Client: My target is an ImmA/IrrE family metallo-endopeptidase from Clostridium: MLNHINILGINYKIKYLNDLIERENLYGEIDYHKQTIRIDESMRRDRKVRTLIHEILHGIMESLGYNDINCDEEKIQNISNALYLLLENNPKLLSLFSLR

My starting antibody Fv, numbered sequentially along each chain, is: VH: QVQLVQSGAEVKKPGSSVKVSCKASGGIFSRFVFSWVRQAPGQGLEWMGGIAVIYNYANYAQKFQGRVTITADESTSTAYMELSSLRSEDTAVYYCARIPRIRHFQYVDKEKNTPIWGQGTTVTVSS VL: QSALTQPASVSASPGQSITISCTGTSSDKGFKNSISWYQQHPGKAPKLLIFDVSKRPSGVSHRFSGSKSGNTASLTISGLQAEDEADYYCSSRPSSNIMVFGTGTKVTVL

Backbone model:
């Protein structure tokens, strides 16, 4: 699984934790100050990826200053689900970047 | 144990301002939204606004836009609501409520996502 | 930010059941999954009875139940008791820092 990601020039470490759901009632959470993304390890791979994209979108919106969007979790979830499906159904889209 | 303790009752003249405080104990302050809800005598609950502490970002009800300012001080774990240009119809009990930010919607026990209310602050506006 | 619509009052005798409706508008995008119900006795802060449409917090009597159909949520109080005489409010949460309250319903126990 991915361990680091650059979001608009800011590097985040991705941590996979065994008890995040049980201890904090969260599937995942971005921490802008510590520059970390925490993801619950017990989830299936597809749910980990969906949660990761969800937290990345929060990171993008925070970097852009769109805190009204960050406060709208339904909108974040809907956009992140659309991005997940776009990428899952269009693997050739990602191959456009491999020739850099 | 999480508790919200609000500042004491106030008597104000029309045209003045009031600033009510709401001190939170317990929990991590930045994880929460603090909403302000008022209730005039014999009337219902009226949402005034709320602040997402982590973003330092407040939304206000349209009725109060331009008269209300909601802030949060992380160093003292205290939220504030200031209402200006007071009128007699602003006489009410003012409540703060602490509620977690809405987060990832997937299957998580949501009882912990319920609000905690302060005791209320009576503000009386009279000439 | 229009209030959610509730009946102004409902009354019934002890032991009966009552249902309080809460109707959202098209502008209340939080009405789907975030409907809560509060009980308020005079001089006290609101007390949460129902969250997420139908879930009860720990310590709330099973006599309180919630449901939703379309754009209308309902609170049902079964086995009405004298202490249930209070004001009741529904609430929705369109975003993290926005709340919407219902107009309130006074319940009178006859």
């Amino acid at each position: 699984m991915l361990n680091h990601i650059n979001i608009l020039g800011i590097n985040y470490k991705i941590k996979y934790l065994n008890d995040l759901i049980e201890r904090e009632n969260l599937y995942g959470e971005i921490d802008y100050h510590k520059q970390t993304i925490r993801i619950d390890e017990s989830m299936r791979r597809d749910r980990k990826v969906r949660t990761l994209i969800h937290e990345i979108l929060h990171g993008i919106m925070e970097s852009l200053g769109y805190n009204d969007i960050n406060c709208d979790e339904e909108k974040i979830q809907n956009i992140s689900n659309a991005l997940y499906l776009l990428l899952e159904n269009n693997p050739k889209l990602l191959s456009l970047f491999s020739l850099r | 144990q999480v508790q919200l303790v609000q500042s004491g009752a106030e008597v104000k003249k029309p045209g003045s301002s009031v600033k009510v405080s709401c001190k939170a104990s317990g929990g991590i302050f930045s994880r929460f939204v603090f909403s302000w809800v008022r209730q005039a005598p014999g009337q219902g609950l009226e949402w005034m606004g709320g602040i997402a502490v982590i973003y330092n970002y407040a939304n206000y009800a349209q009725k109060f836009q331009g008269r209300v300012t909601i802030t949060a001080d992380e160093s003292t774990s205290t939220a504030y609501m200031e209402l200006s240009s007071l009128r007699s119809e602003d006489t009410a009990v003012y409540y703060c409520a602490r509620i977690p930010r809405i987060r990832h919607f997937q299957y998580v026990d949501k009882e912990k996502n319920t609000p905690i209310w302060g005791q209320g602050t009576t503000v009386t506006v009279s000439s | 930010q229009s209030a959610l619509t509730q009946p102004a009052s409902v009354s019934a005798s002890p032991g009966q059941s009552i249902t309080i409706s809460c109707t959202g508008t098209s502008s209340d995008k939080g009405f789907k999954n975030s409907i809560s119900w509060y009980q308020q006795h005079p001089g006290k802060a609101p007390k949460l009875l129902i969250f997420d449409v139908s879930k009860r917090p720990s310590g709330v009597s099973h006599r309180f139940s919630g449901s939703k159909s379309g754009n209308t949520a309902s609170l049902t109080i079964s086995g009405l008791q004298a202490e249930d005489e209070a004001d009741y409010y529904c609430s929705s949460r369109p975003s993290s820092n926005i709340m919407v309250f219902g107009t309130g319903t006074k319940v009178t126990v006859l």

How does it sit?

Consultant: The structures and binding effects here may be plausible, but all are computed, not measured. It covers an acidic surface, with heavy-chain Arg31, Arg101 and Arg103 pairing with target Glu24 or Glu29, and light-chain Lys29 and Lys32 with Asp72 and Glu74. Heavy-chain Tyr55 and Tyr57 lie along the target's Asn67 to Cys71 stretch.

Client: Take heavy-chain p.Arg103Tyr, p.Phe105Pro and p.Val108Pro. In CDR-H3, Arg103 meets target Leu26 and Glu29, Phe105 rests on Gln77, and Val108 on Asn25 and Tyr27.

Consultant: Predicted affinity falls, and the mutant cannot be placed reliably. Two prolines together may distort the loop, but no single mutation can be blamed.

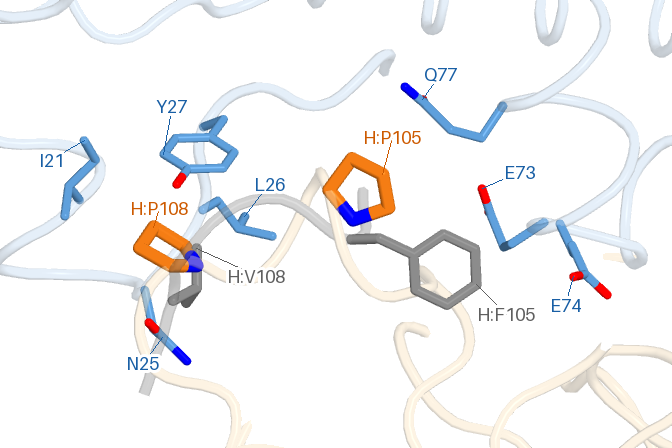
Heavy-chain p.Phe105Pro and p.Val108Pro near target Tyr27 and Gln77, with old side chains gray, new ones orange and target residues blue. Dashes in these pictures mark polar contacts in a single prediction; the text counts only contacts that most of the models share.

Client: What about heavy-chain p.Tyr57Arg, p.Val108Tyr and p.Asp109Tyr? Tyr57, in CDR-H2, lies against target Asn67, Asp68 and Cys71, Val108 against Asn25 and Tyr27, and Asp109's backbone hydrogen-bonds to Asn25.

Consultant: This mutant comes out far behind in the prediction, with an uncertain position. Arginine may be a poor substitute for a flat ring, or the new tyrosines may crowd CDR-H3.

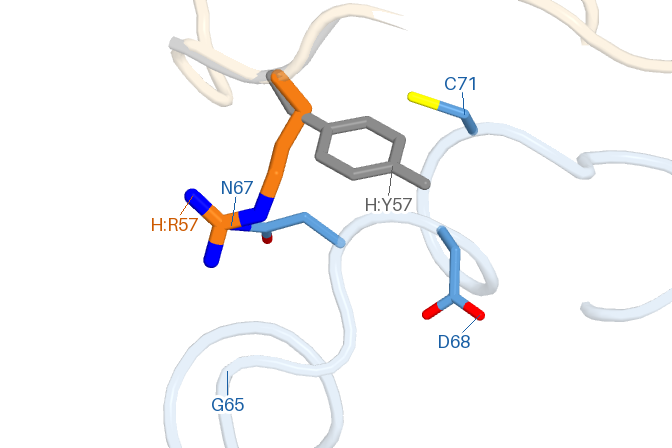
Heavy-chain p.Tyr57Arg overlaid on the starting pose, beside target Asn67, Asp68 and Cys71.

Client: And heavy-chain p.Tyr55Thr with p.His104Thr? Tyr55 hydrogen-bonds to target Tyr32 and touches Asn67, Asn70 and Cys71, while His104's backbone bonds to Glu73.

Consultant: Predicted binding is sharply reduced, and no dependable pose emerges. Threonine is probably too short to span Tyr55's patch, though either mutation could be responsible.

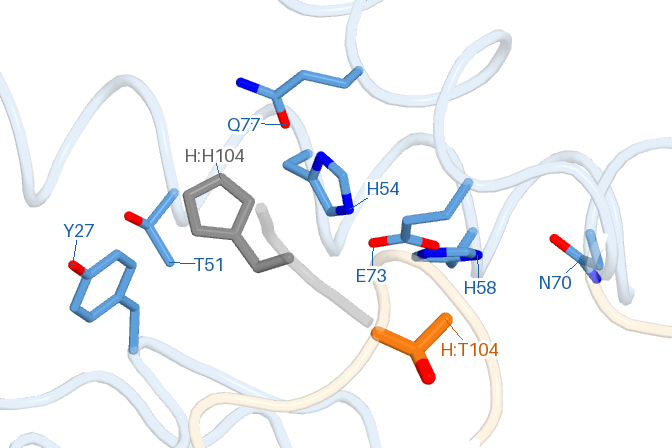
Heavy-chain p.His104Thr overlaid on the starting pose, near target His54 and Glu73.

Client: Consider heavy-chain p.Ile54Val and p.Lys110Gln. Ile54 leans on target Tyr32, and Lys110 grazes Asn25.

Consultant: Predicted affinity rises, making this the current lead. Val54 keeps the Tyr32 contact, Gln110 has no lasting partner, and Tyr55 now reaches target Glu62. The smaller valine might let CDR-H2 settle closer, but the contacts explain little.

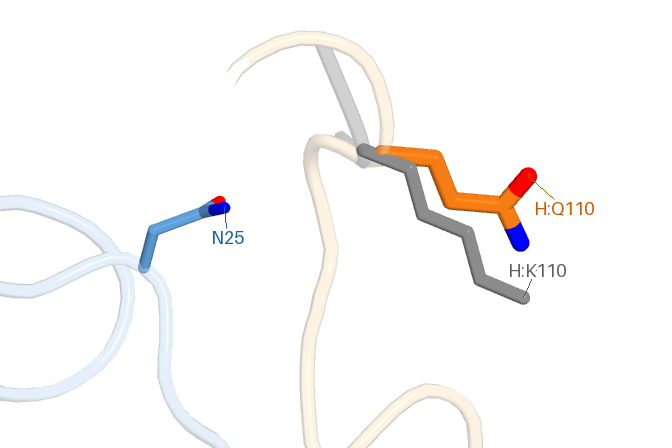
Heavy-chain p.Lys110Gln beside target Asn25.

Client: On that lead, what of heavy-chain p.Arg103Tyr with light-chain p.Lys29Arg? Arg103 contacts target Leu26 and Glu29, and Lys29, in CDR-L1, pairs with Asp72 near the like-charged Lys75.

Consultant: There is a large fall in predicted affinity, with no trustworthy placement. Both mutants with Tyr103 have fared poorly, so that ring may fit badly, although the bulkier Arg29 could contribute.

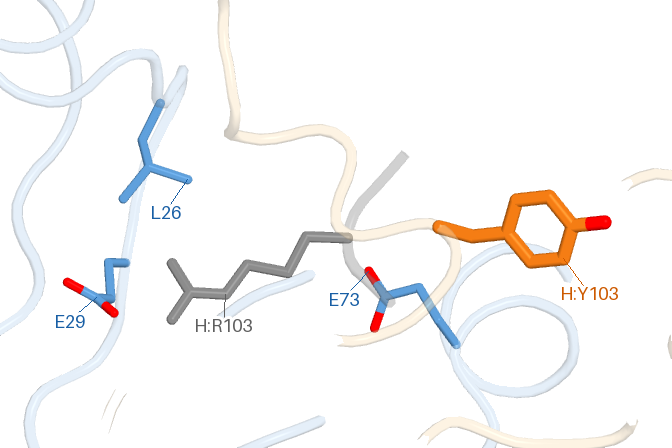
Heavy-chain p.Arg103Tyr overlaid on the lead's pose, near target Leu26, Glu29 and Glu73.

Client: How about heavy-chain p.Arg31Gly and p.Arg101Tyr? Arg31, in CDR-H1, now bridges target Glu24 and Glu29 close to Arg38, and Arg101 also pairs with Glu29.

Consultant: The prediction puts it far behind and leaves its pose unresolved. Stripping positive charge from beside these glutamates probably outweighs any relief of repulsion from Arg38.

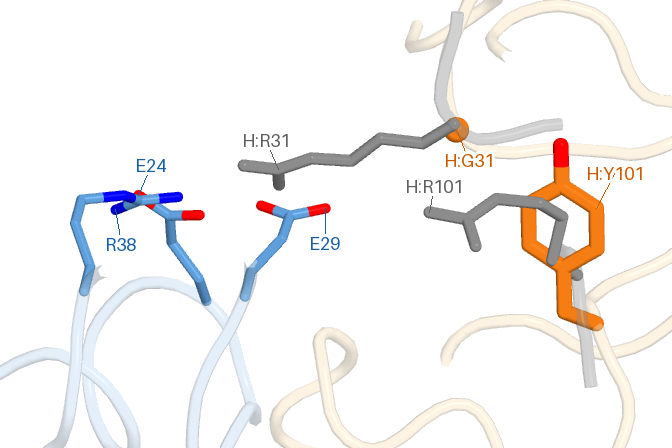
Heavy-chain p.Arg31Gly and p.Arg101Tyr overlaid on the lead's pose, near target Glu24, Glu29 and Arg38.

Client: Suppose we combine heavy-chain p.Val108Pro and p.Asp109Asn with light-chain p.Ser95Ile. In the lead, Val108 only brushes target Asn25, Asp109 has no stable partner, and Ser95, in CDR-L3, touches Cys71.

Consultant: Predicted binding is improved, and this becomes the current lead. Ile95 covers Cys71 and Asp72, Asn109 grazes Asn25, and Pro108 makes no persistent contact. Light-chain Lys32 also regains its Glu74 salt bridge. A larger nonpolar surface and less negative charge could both help. Evidently Pro108 can be accommodated.

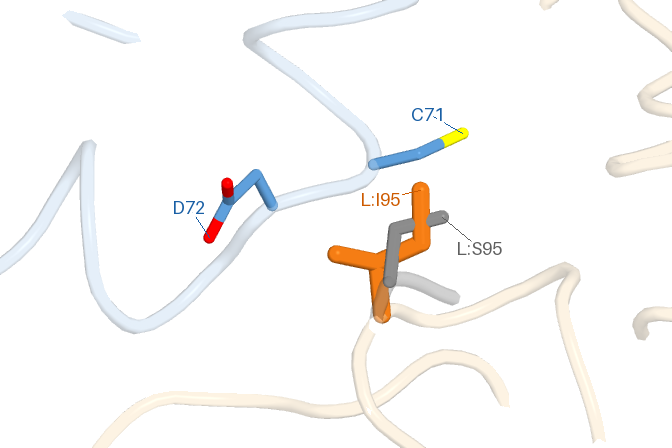
Light-chain p.Ser95Ile beside target Cys71 and Asp72.

Client: What happens with heavy-chain p.His104Gly and light-chain p.Lys29Val? His104 now nestles against target His54 and hydrogen-bonds to it, while its backbone holds Glu73. Lys29 pairs with Asp72.

Consultant: Predicted affinity drops steeply. Gly104 keeps only the backbone bond and Val29 loses the salt bridge, though heavy-chain Gln110 picks up target Asn25. The lost ring and charge probably matter, and glycine may loosen the loop.

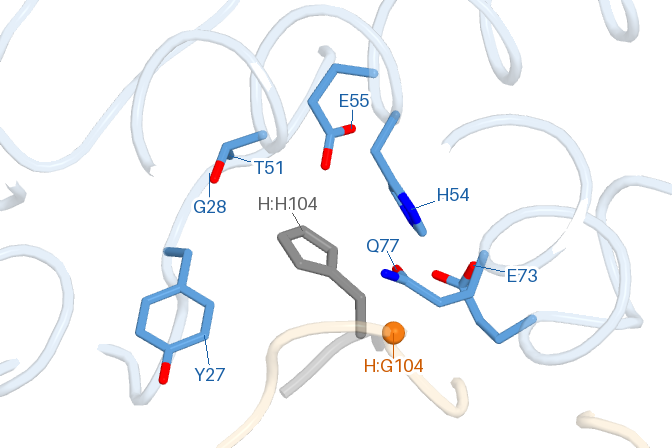
Heavy-chain p.His104Gly near target His54 and Glu73.

Client: Then take heavy-chain p.Ala52Phe, p.Arg103Glu and p.Tyr107Ile. Ala52 skims target Cys71, Arg103 pairs with Glu29, and Tyr107 lightly touches Asn25 and Tyr27.

Consultant: It lands far behind the current lead in the prediction, without a credible pose. Glu103 would bring negative charge toward Glu29, and Phe52 may lack room.

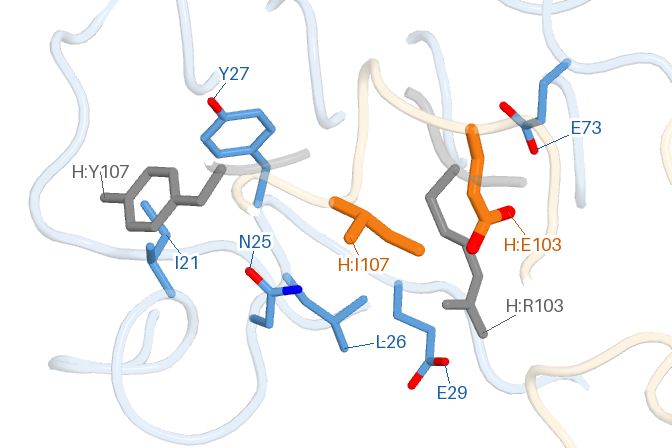
Heavy-chain p.Arg103Glu and p.Tyr107Ile near target Asn25, Tyr27 and Glu29.

Client: And heavy-chain p.Tyr57Lys with p.Arg103Asn? Tyr57 covers target Asn67, Asp68 and Cys71, and Arg103 has its Glu29 salt bridge.

Consultant: Predicted binding is greatly reduced, and the placement is doubtful. Both mutants with a positive residue at 57 suffer, suggesting this patch prefers a ring despite Asp68. Asn103 may share the blame.

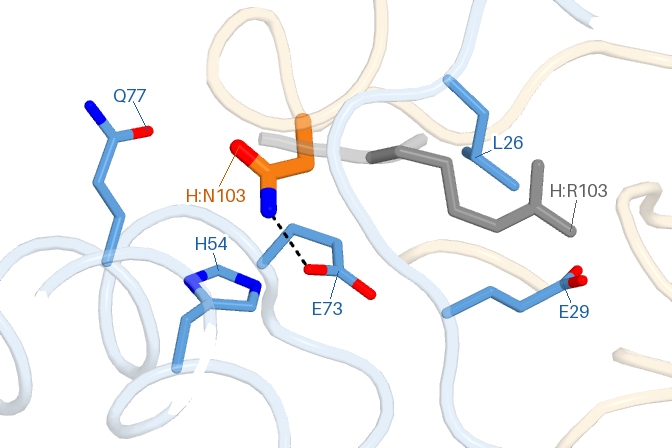
Heavy-chain p.Arg103Asn near target Leu26, Glu29 and Glu73.

Client: What about heavy-chain p.Arg103His with light-chain p.Lys32Phe? The old residues form salt bridges to target Glu29 and Glu74, respectively.

Consultant: Predicted binding is essentially unchanged, so the current lead stays. His103 rests against target His54 and Glu73 and hydrogen-bonds to Glu55, while Phe32 finds no regular partner. Histidine's new contacts may offset the losses, and neither salt bridge looks indispensable.

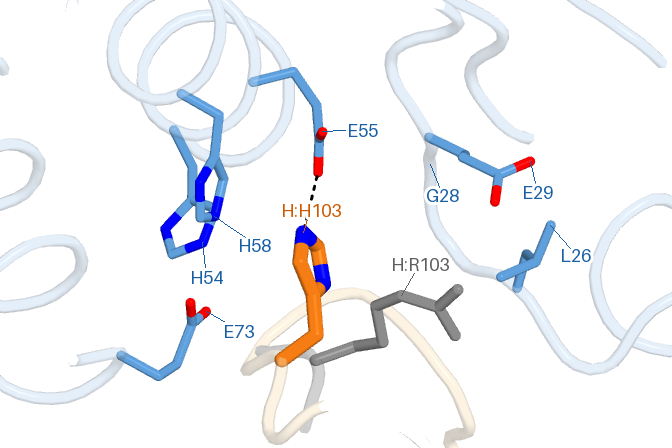
Heavy-chain p.Arg103His near target His54, Glu55 and Glu73.

Client: How do heavy-chain p.Ile102Arg and p.Gln106Phe fare? Ile102 lies against target Glu73, and Gln106 just reaches Asn25 and Leu26.

Consultant: They come out ahead in the prediction and are carried into the current lead. Arg102 forms salt bridges with Glu55 and Glu73, and Phe106 sits against His54, Glu73 and Gln77. Heavy-chain Arg101 also pairs with Glu73, while light-chain Asn97 loses contact with Cys71. Matching the acidic helices with positive charge and covering them with a ring plausibly explains the gain.

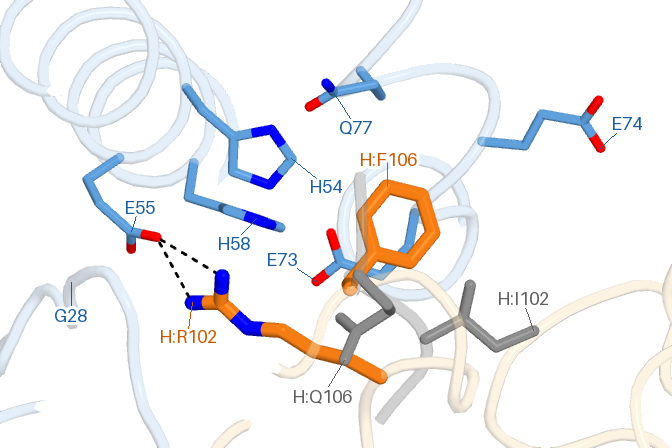
Heavy-chain p.Ile102Arg and p.Gln106Phe near target His54, Glu55, Glu73 and Gln77, with the earlier binder overlaid on the new pose.

Client: From there, consider heavy-chain p.Arg102Pro and p.Asn109Asp. Arg102 bridges target Glu55 and Glu73, and Asn109's backbone now bonds to Asn25.

Consultant: Predicted affinity falls. Pro102 merely grazes Glu73, whereas Asp109 preserves the backbone bond. The lost salt bridges are the likeliest cause, though added negative charge may also count.

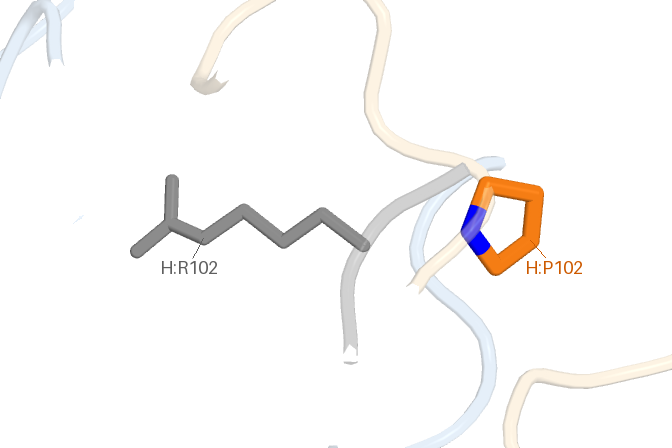
Heavy-chain p.Arg102Pro, with the earlier binder overlaid on the new pose and no target residue close enough to draw.

Client: And heavy-chain p.Arg103His with light-chain p.Ser96Ala? Arg103 now pairs with target Glu74. Ser96 sits against Cys71, bonding to its backbone through both backbone and hydroxyl.

Consultant: The prediction is about level, so neither mutation is kept. His103 only brushes Glu73, and Ala96 retains the backbone bond and close contact with Cys71. The hydroxyl seems dispensable, and histidine is again tolerated at 103.

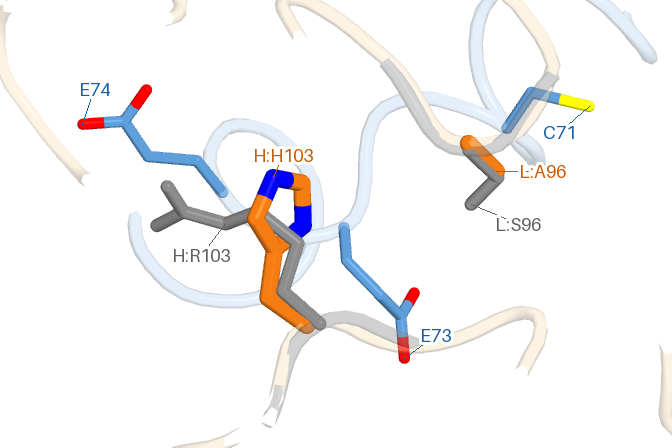
Light-chain p.Ser96Ala and heavy-chain p.Arg103His near target Cys71, Glu73 and Glu74.

Client: What of heavy-chain p.Arg102Pro and p.Phe106Gln with light-chain p.Ile95Pro? Arg102 holds target Glu55 and Glu73, Phe106 covers His54, Glu73 and Gln77, and Ile95 covers Cys71 and Asp72.

Consultant: Predicted binding is reduced, and the pose moves. Pro102 scarcely reaches Glu73, Gln106 turns to Asn25 and Tyr27, and Pro95 meets Glu74. Heavy-chain Arg103 returns to Leu26 and Glu29, Tyr55 trades Glu62 for a backbone bond to Asn67, and Arg31 loses its salt bridges. The new contacts apparently cannot replace the hold on the helices.

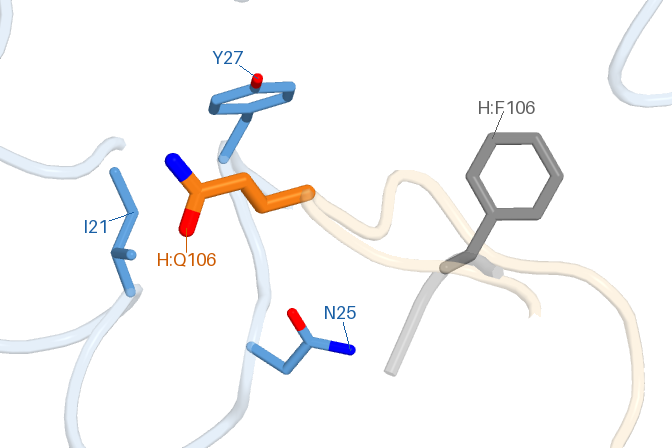
Heavy-chain p.Phe106Gln near target Ile21, Asn25 and Tyr27, with the earlier binder overlaid on the new pose.

Client: Which design is best overall?

Consultant: The current lead, with heavy-chain p.Ile54Val, p.Ile102Arg, p.Gln106Phe, p.Val108Pro, p.Asp109Asn and p.Lys110Gln, plus light-chain p.Ser95Ile. Its modelled interface is confident, and its predicted binding is far better than at the start: VH: QVQLVQSGAEVKKPGSSVKVSCKASGGIFSRFVFSWVRQAPGQGLEWMGGIAVVYNYANYAQKFQGRVTITADESTSTAYMELSSLRSEDTAVYYCARIPRRRHFFYPNQEKNTPIWGQGTTVTVSS VL: QSALTQPASVSASPGQSITISCTGTSSDKGFKNSISWYQQHPGKAPKLLIFDVSKRPSGVSHRFSGSKSGNTASLTISGLQAEDEADYYCSSRPISNIMVFGTGTKVTVL

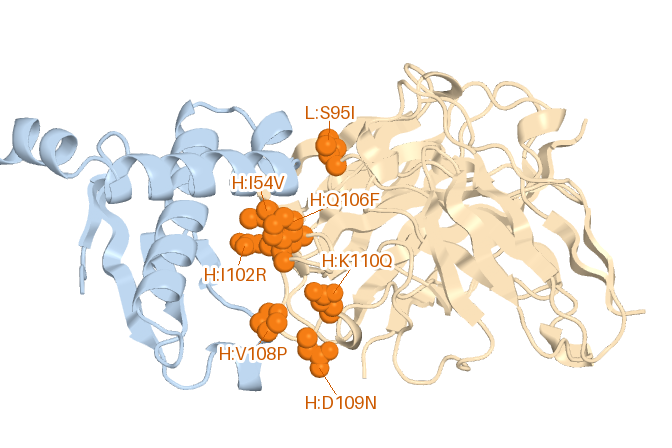
The final complex, with the target pale blue, the binder pale orange and side chains that differ from the start as orange spheres.

Client: So what does this target want?

Consultant: The predictions favor positive charge facing its glutamates: heavy-chain Arg31 at Glu24 and Glu29, Arg101 at Glu73, and Arg102 at Glu55 and Glu73. They favor aromatic rings at heavy-chain 55 and 57 along target Asn67 to Cys71, and at 106 against His54 and Gln77. Nonpolar contacts complete the fit, with heavy-chain Val54 on Tyr32, Pro108 now settled against Ile21 and Asn25 to Tyr27, and light-chain Ile95 on Cys71 and Asp72, beside Ser96's backbone bond.

Heavy-chain 103 accepts arginine or histidine, while mutants with tyrosine, glutamate or asparagine there fall behind. The predictions also discourage heavy-chain Pro102, a positive residue at 57, shrinking Tyr55 or His104, and replacing light-chain Lys29. Every mutation came with others, so these individual preferences remain inferences.